Interviewer: The target is the cobalamin biosynthesis protein CbiX.

Target sequence: MAGRALVLFAHGARDARWREPFDRLRERLAAQQPDVDTRLAFLELMAPDLPGTIADLAANGTQSITIVPVFFGQGGHLRRDLPALVAQCTQAHPALSIRCADAVGEDDAVLDAIAGYCVRQLG

Starting minibinder: SNEKLEMVDEIMPDLYKFLGRLMKKVYKKALEKGMSPEEARRVREKAFKILFKLAKEYEKFLRKEARQ

Co-folded model of the target and the binder:
Amino acid sequence: MAGRALVLFAHGARDARWREPFDRLRERLAAQQPDVDTRLAFLELMAPDLPGTIADLAANGTQSITIVPVFFGQGGHLRRDLPALVAQCTQAHPALSIRCADAVGEDDAVLDAIAGYCVRQLG
Amino acid sequence: SNEKLEMVDEIMPDLYKFLGRLMKKVYKKALEKGMSPEEARRVREKAFKILFKLAKEYEKFLRKEARQ
């Protein structure tokens, strides 16, 4: 159980209420996995950002970080820039194991859950 | 800004691709629930109309944020 963290990574917005559904997701995950340090980080417009979050985790003795991008559409620049940002963080913290999962919108089980929800509303 | 507006132009095609993948799953899930192919197509069409409208509203939001 050596120092594991999960970082939910989302797009920020100027409206402070934007983060509310992400906060609920973080709280749910933290309750389900109390031994995992679950954080929320933003690409822009809201604190904290990803590098700052990873640096704080490293300072707190974290050894393993999984980044989970909460996106349904990313754009070409983010598909290039997120791996580059992760690589920069990995180089800055060589003792950490950092990996980035596929965005939630790419996951078949997530799509199946959304589709099931849709069919229940229309059936 | 123009830079952020270009980012929105890159995001939206990915989101529409996501909707396409989701519509295939809606059809498949409807069949798994026992619907006929005709009813499954109707469910998919209704879901698409709703979700496409929401994607357009999301695009408006992103463009509003980008113009600041």

Designer: Every structure and outcome here is computed, and none has been checked by experiment.

Interviewer: The first step combines M7I, E10D and R21K. Binder M7 rests on target H77, E10 hydrogen-bonds to the target backbone at G76 and H77, and R21 to that at G105 and E106, also pairing with E106's charge. Should I expect a boost in binding?

Designer: No, expect a steep decline, with no reliable placement of the binder. The shorter aspartate and lysine may miss those backbone bonds, but the swaps aren't separated. The starting design remains the reference.

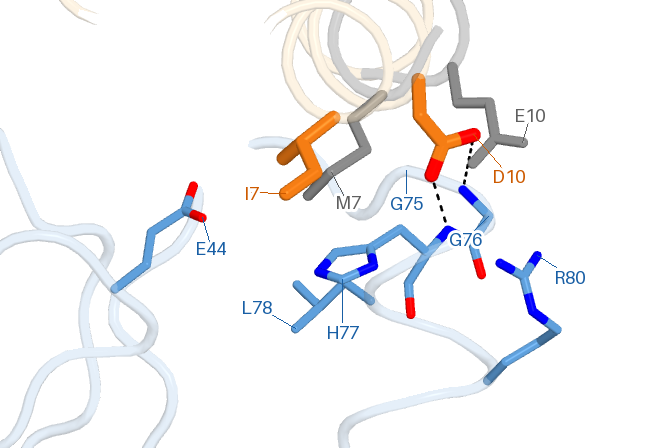
E10D and M7I near target E44, G76 and H77, with old side chains gray, new ones orange and target residues blue. Each close-up shows one of several predicted models, with close polar atoms joined by dashes; the text follows the consensus of the predictions, so the two can differ.

Interviewer: Binder K29 lies against target G116 and V119. Does K29T weaken or strengthen the association?

Designer: It's predicted to strengthen it, so this becomes the reference. Threonine keeps the V119 contact, and binder V43 now reaches that valine too. A compact side chain probably suits this nonpolar spot better than a long, charged one.

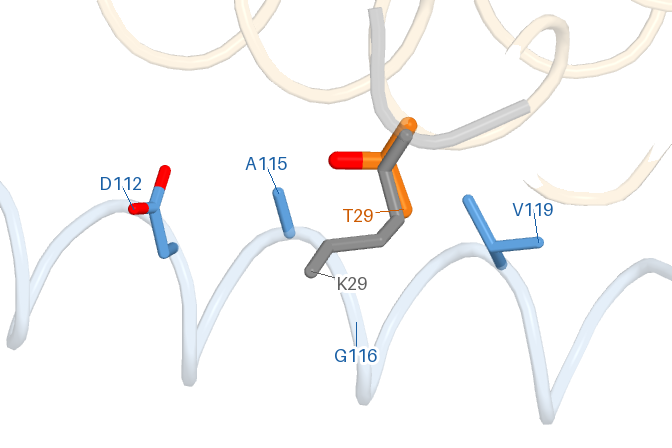
K29T beside target G116 and V119.

Interviewer: Binder L51 only grazes target C118. What's the verdict on L51F?

Designer: Neutral, with predicted binding about the same, so we leave it. The ring settles against C118, but the added contact apparently counts for little.

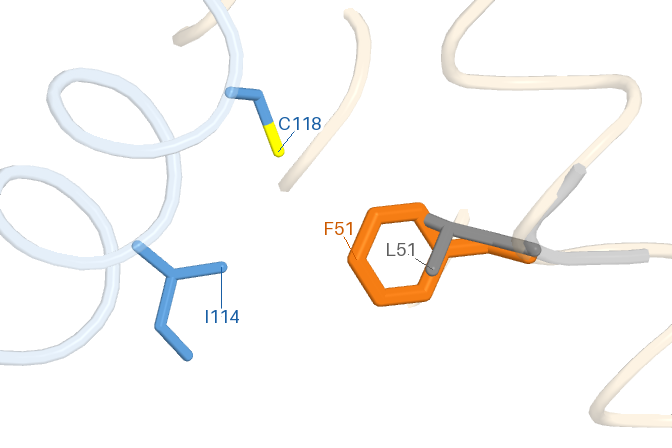
L51F with target I114 and C118.

Interviewer: Now M7L with E65Q. Binder M7 skims target H11, E44 and H77, while E65 hydrogen-bonds to target R14's backbone. Does this variant bind less well than the reference?

Designer: No, about as well in the model, and the reference stands. Binder L7, E10 and I11 gain contact with target H11, but Q65 has no steady partner and binder D14 loses its salt bridge to target R79. Gains and losses may cancel.

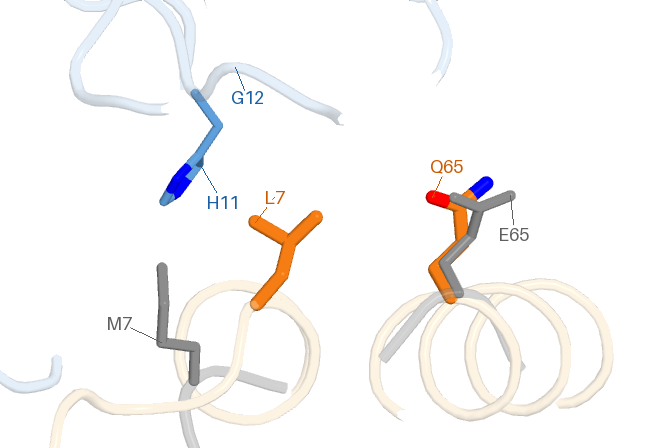
M7L and E65Q near target H11 and G12, with the old binder laid onto the new pose.

Interviewer: Take that pair again and add K4P. Binder K4 forms a salt bridge with target E44. Do we lose affinity?

Designer: No, we're predicted to gain it, and all three swaps enter the reference. P4 only brushes target R14, while binder L7 and I11 reach target W18. Since the pair alone was neutral, proline makes the difference in this setting. It's often tolerated near a helix's start and may reseat that end.

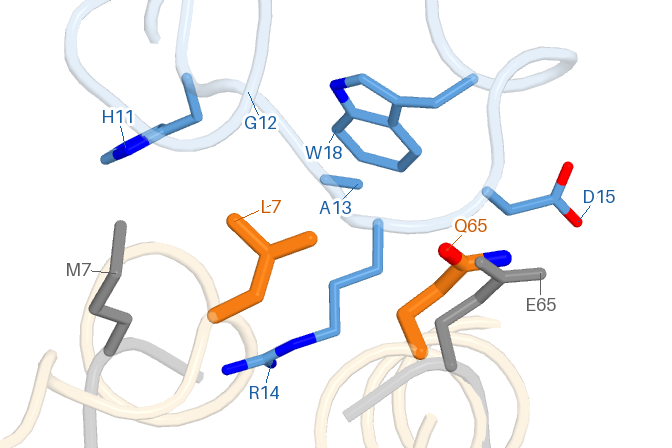
M7L and E65Q near target H11, R14 and W18, with the old binder laid onto the new pose.

Interviewer: Binder F18 nestles among target F72, G105, L111 and I114. In the model, does F18L tighten or loosen the complex?

Designer: It loosens it drastically, leaving no dependable pose, so F18 stays. Leucine is hydrophobic too, but probably can't fill the space the broad aromatic ring occupies.

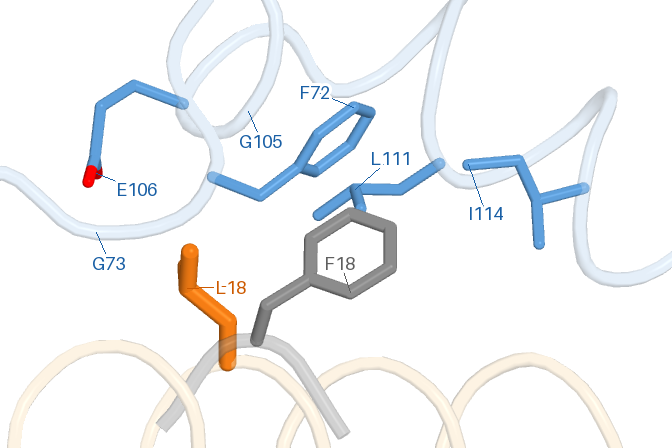
F18L among target F72, G105, L111 and I114.

Interviewer: Binder A66 makes only glancing contact with target R14. Should I expect A66L to boost binding?

Designer: No, expect a decline, and we keep alanine. Leucine gets no better hold on R14, and the contacts don't explain the loss.

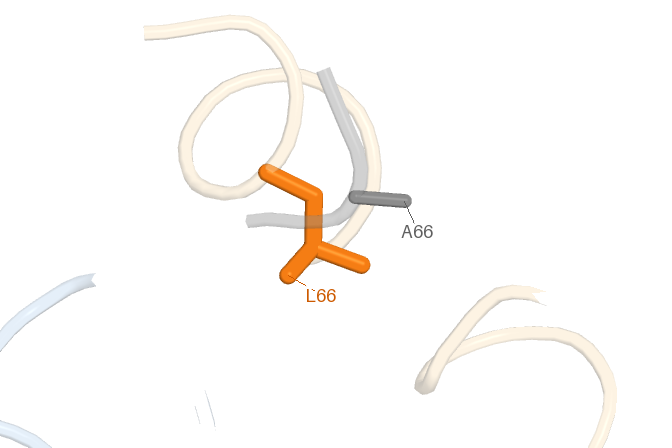
A66L, with no target residue close enough to draw.

Interviewer: Next come P4D and K25F. Binder P4 brushes target R14, and K25 lies along target L111 and salt-bridges to D112. Do they weaken or strengthen the association?

Designer: They weaken it in the prediction, so neither is kept. D4 pairs with target R14, F25 touches target D108, L111 and D112, and binder K28 takes over the D112 bridge. But binder L7, V26 and M35 lose packing. Removing the proline or putting a ring among acidic residues could each be costly.

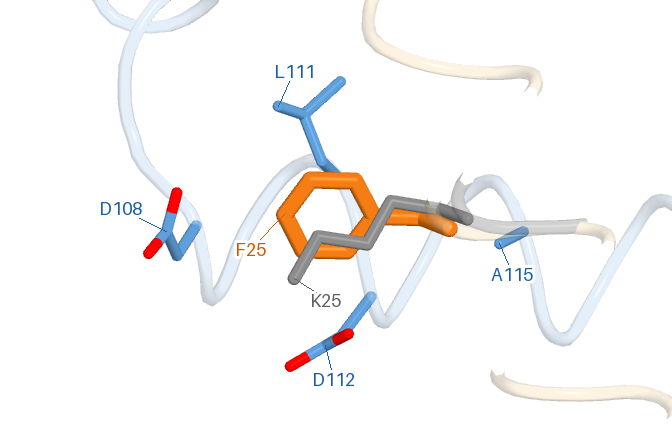
K25F beside target D108, L111 and D112.

Interviewer: Neither E6 nor P13 of the binder has a steady target contact. What's the verdict on E6N with P13A?

Designer: Very favourable: predicted binding improves greatly, and this is the new reference. Neither new residue has a steady contact either. However, binder L7 moves from target H11 and W18 to L43 and H77, and binder E10 regains its bond to H77's backbone. Proline disrupts the middle of a helix, so alanine may let this one sit better, though E6N could also contribute.

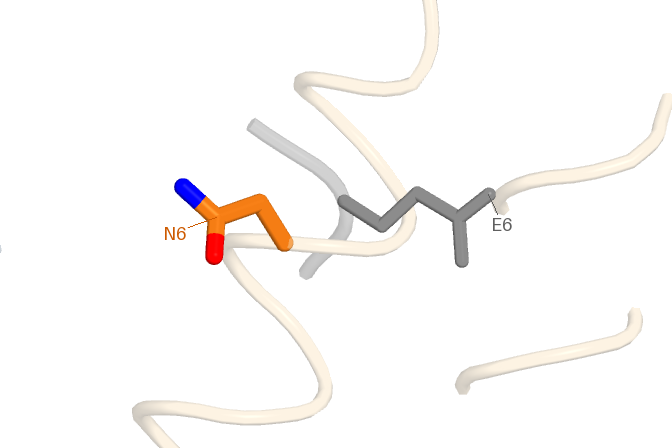
E6N, with the old binder laid onto the new pose and no target residue close enough to draw.

Interviewer: Binder N2 sits in the opening loop without a lasting target contact. Does N2S bind less well than the reference?

Designer: No, about as well by prediction, so the reference is unchanged. Serine finds no partner either, as you might expect from exchanging small polar residues at a loose end.

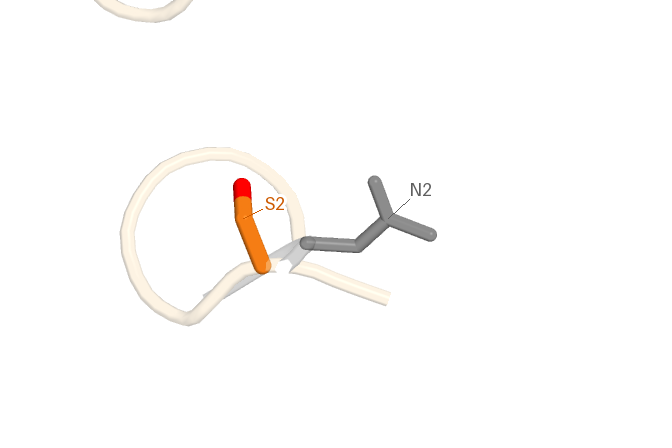
N2S, with no target residue close enough to draw.

Interviewer: Consider I11V, D14W and L15H. Binder I11 touches target H11, D14 touches target G73 and bonds to G75's backbone, and L15 leans on target F72. Do we lose affinity?

Designer: Yes, predicted affinity falls sharply, with no trustworthy pose, and the swaps are dropped. Tryptophan may crowd the glycine-rich loop, while valine and histidine may weaken the hydrophobic packing. Any of them could be responsible.

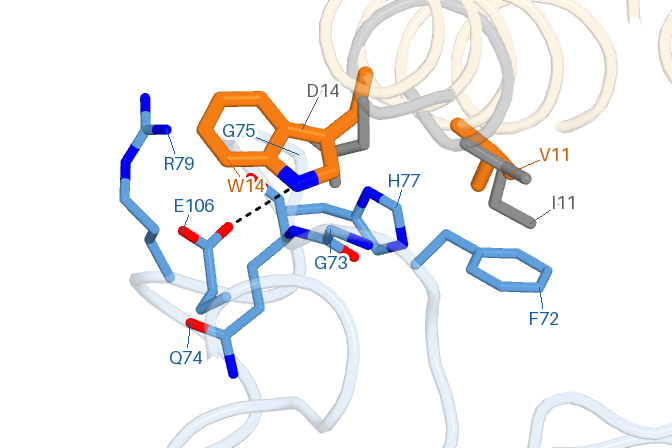
D14W and I11V near target F72, G73 and G75.

Interviewer: Binder V43 sits against target V119 and L122, and A47 just reaches L122. In the model, do V43P and A47T tighten or loosen the complex?

Designer: They loosen it a great deal, so we discard them. T47 meets target C118, but P43 holds only L122, and binder M35 loses target G123. Proline may distort the second helix, although threonine is also a poorer helix former than alanine.

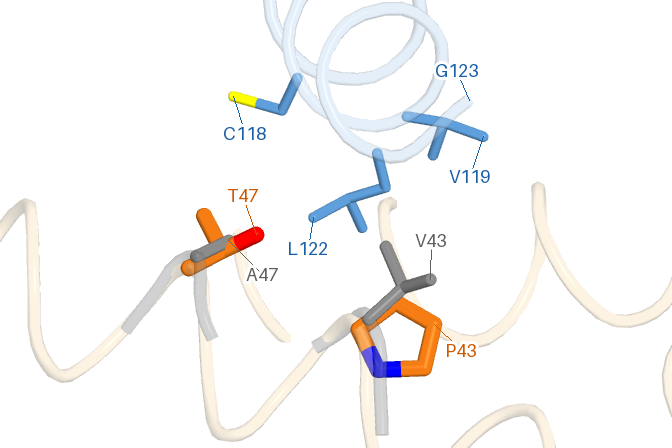
V43P and A47T with target C118, V119 and L122.

Interviewer: Now E10M, V26T and Q68Y. Binder E10 bonds to target H77's backbone and pairs with R80, V26 contacts target A115 and C118, and Q68 holds target R14. Should I expect a boost?

Designer: No, expect a large decline, and the reference holds. M10 still lies against the target but loses both polar links, T26 barely reaches its neighbours, and Y68 keeps the R14 contacts. I suspect the first two swaps, though neither is isolated.

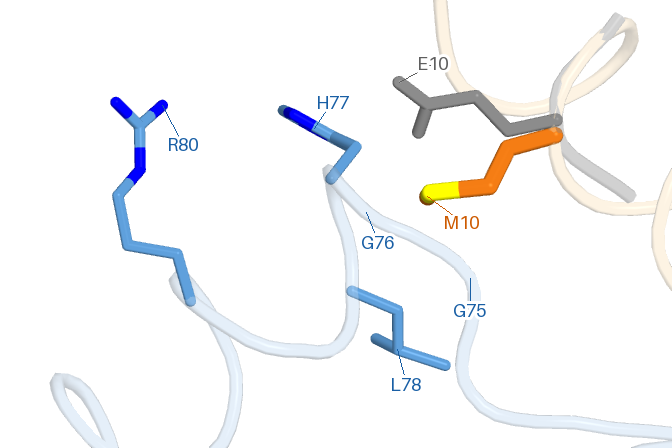
E10M beside target G76, H77 and R80.

Interviewer: Binder R21 bonds to the target backbone at G105 and E106 and pairs with E106 and D108. Binder F61 rests on target A13 and W18. Do R21Y and F61Y weaken or strengthen the association?

Designer: They're predicted to weaken it severely, with no credible pose, so both are dropped. Tyrosine can't supply arginine's positive charge to that acidic patch, though F61Y may share the blame.

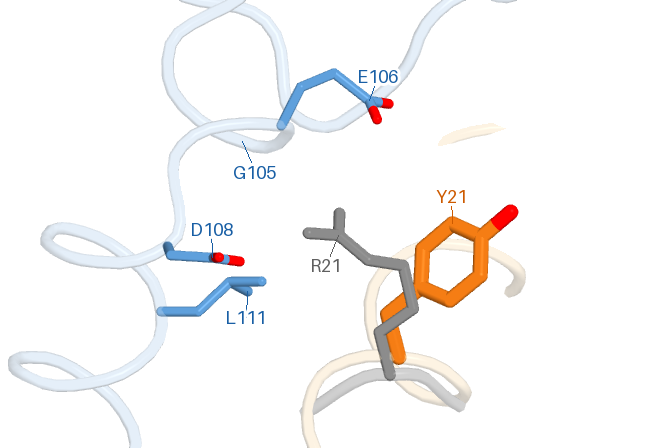
R21Y near target G105, E106 and D108.

Interviewer: What's the verdict on T29F, F61Y and Q68W? Binder T29 touches target V119, F61 has target A13 and W18, and Q68 bonds to target R14 through the backbone.

Designer: Very unfavourable, with much weaker predicted binding, so none is kept. F29 adds target G116, but Y61 loses A13, W68 loses the hydrogen bond, and binder L7, V26 and M35 lose packing. The added bulk may unseat the helices. F61Y now appears in both this loss and the previous one, but never alone.

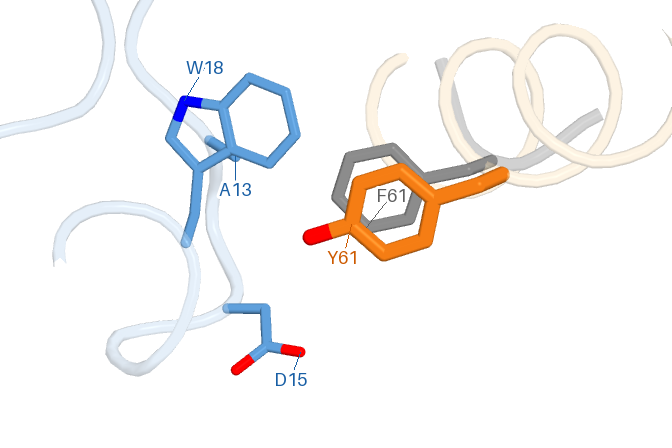
F61Y with target A13, D15 and W18.

Interviewer: Binder V43 covers target V119 and L122. Does V43A bind less well than the reference?

Designer: Yes, less well in the model, so valine stays. Alanine barely reaches L122, and binder M35 again loses target G123. Like the proline variant, it gives up V119, suggesting that valine's branched shape matters.

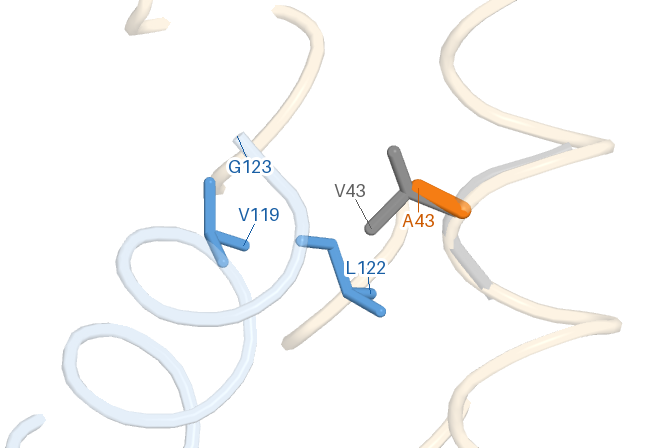
V43A near target V119, L122 and G123.

Interviewer: Which design is best overall, and what does this target want?

Designer: The best carries K4P, E6N, M7L, P13A, K29T and E65Q, and is predicted to bind far better than the start.

Final sequence: SNEPLNLVDEIMADLYKFLGRLMKKVYKTALEKGMSPEEARRVREKAFKILFKLAKEYEKFLRKQARQ

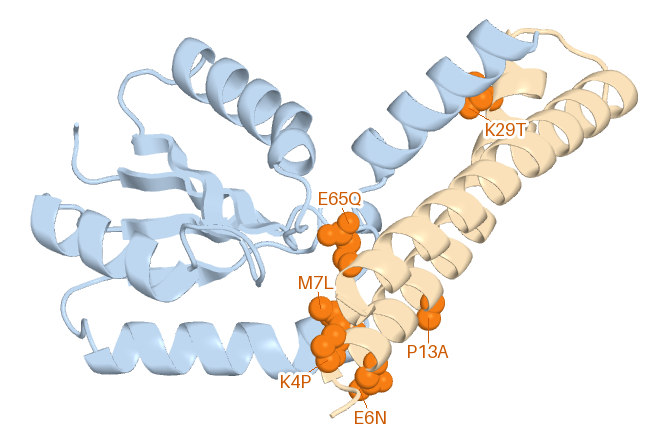
The final complex, with the target pale blue, the binder pale orange and side chains that differ from the start as orange spheres.

Designer: The predictions favor a hydrophobic face, with binder F18 on target F72 and L111, flanked by binder L15, L22 and V26. Compact binder T29 and V43 cover target V119, and binder F61 meets target W18. The clearest single-swap evidence is for aromatic 18, threonine at 29 and valine at 43.

Around that face, they favor keeping acidic binder E10 and D14 against the target backbone from G75 to H77, and basic binder R21 and K25 against target E106, D108 and D112, though these were only changed in combinations.

They also favor proline near the first helix's start, and apparently not deeper in either helix. Avoid shrinking the hydrophobic anchors or adding bulk just to gain contacts, since larger side chains at the edges bring no predicted benefit here.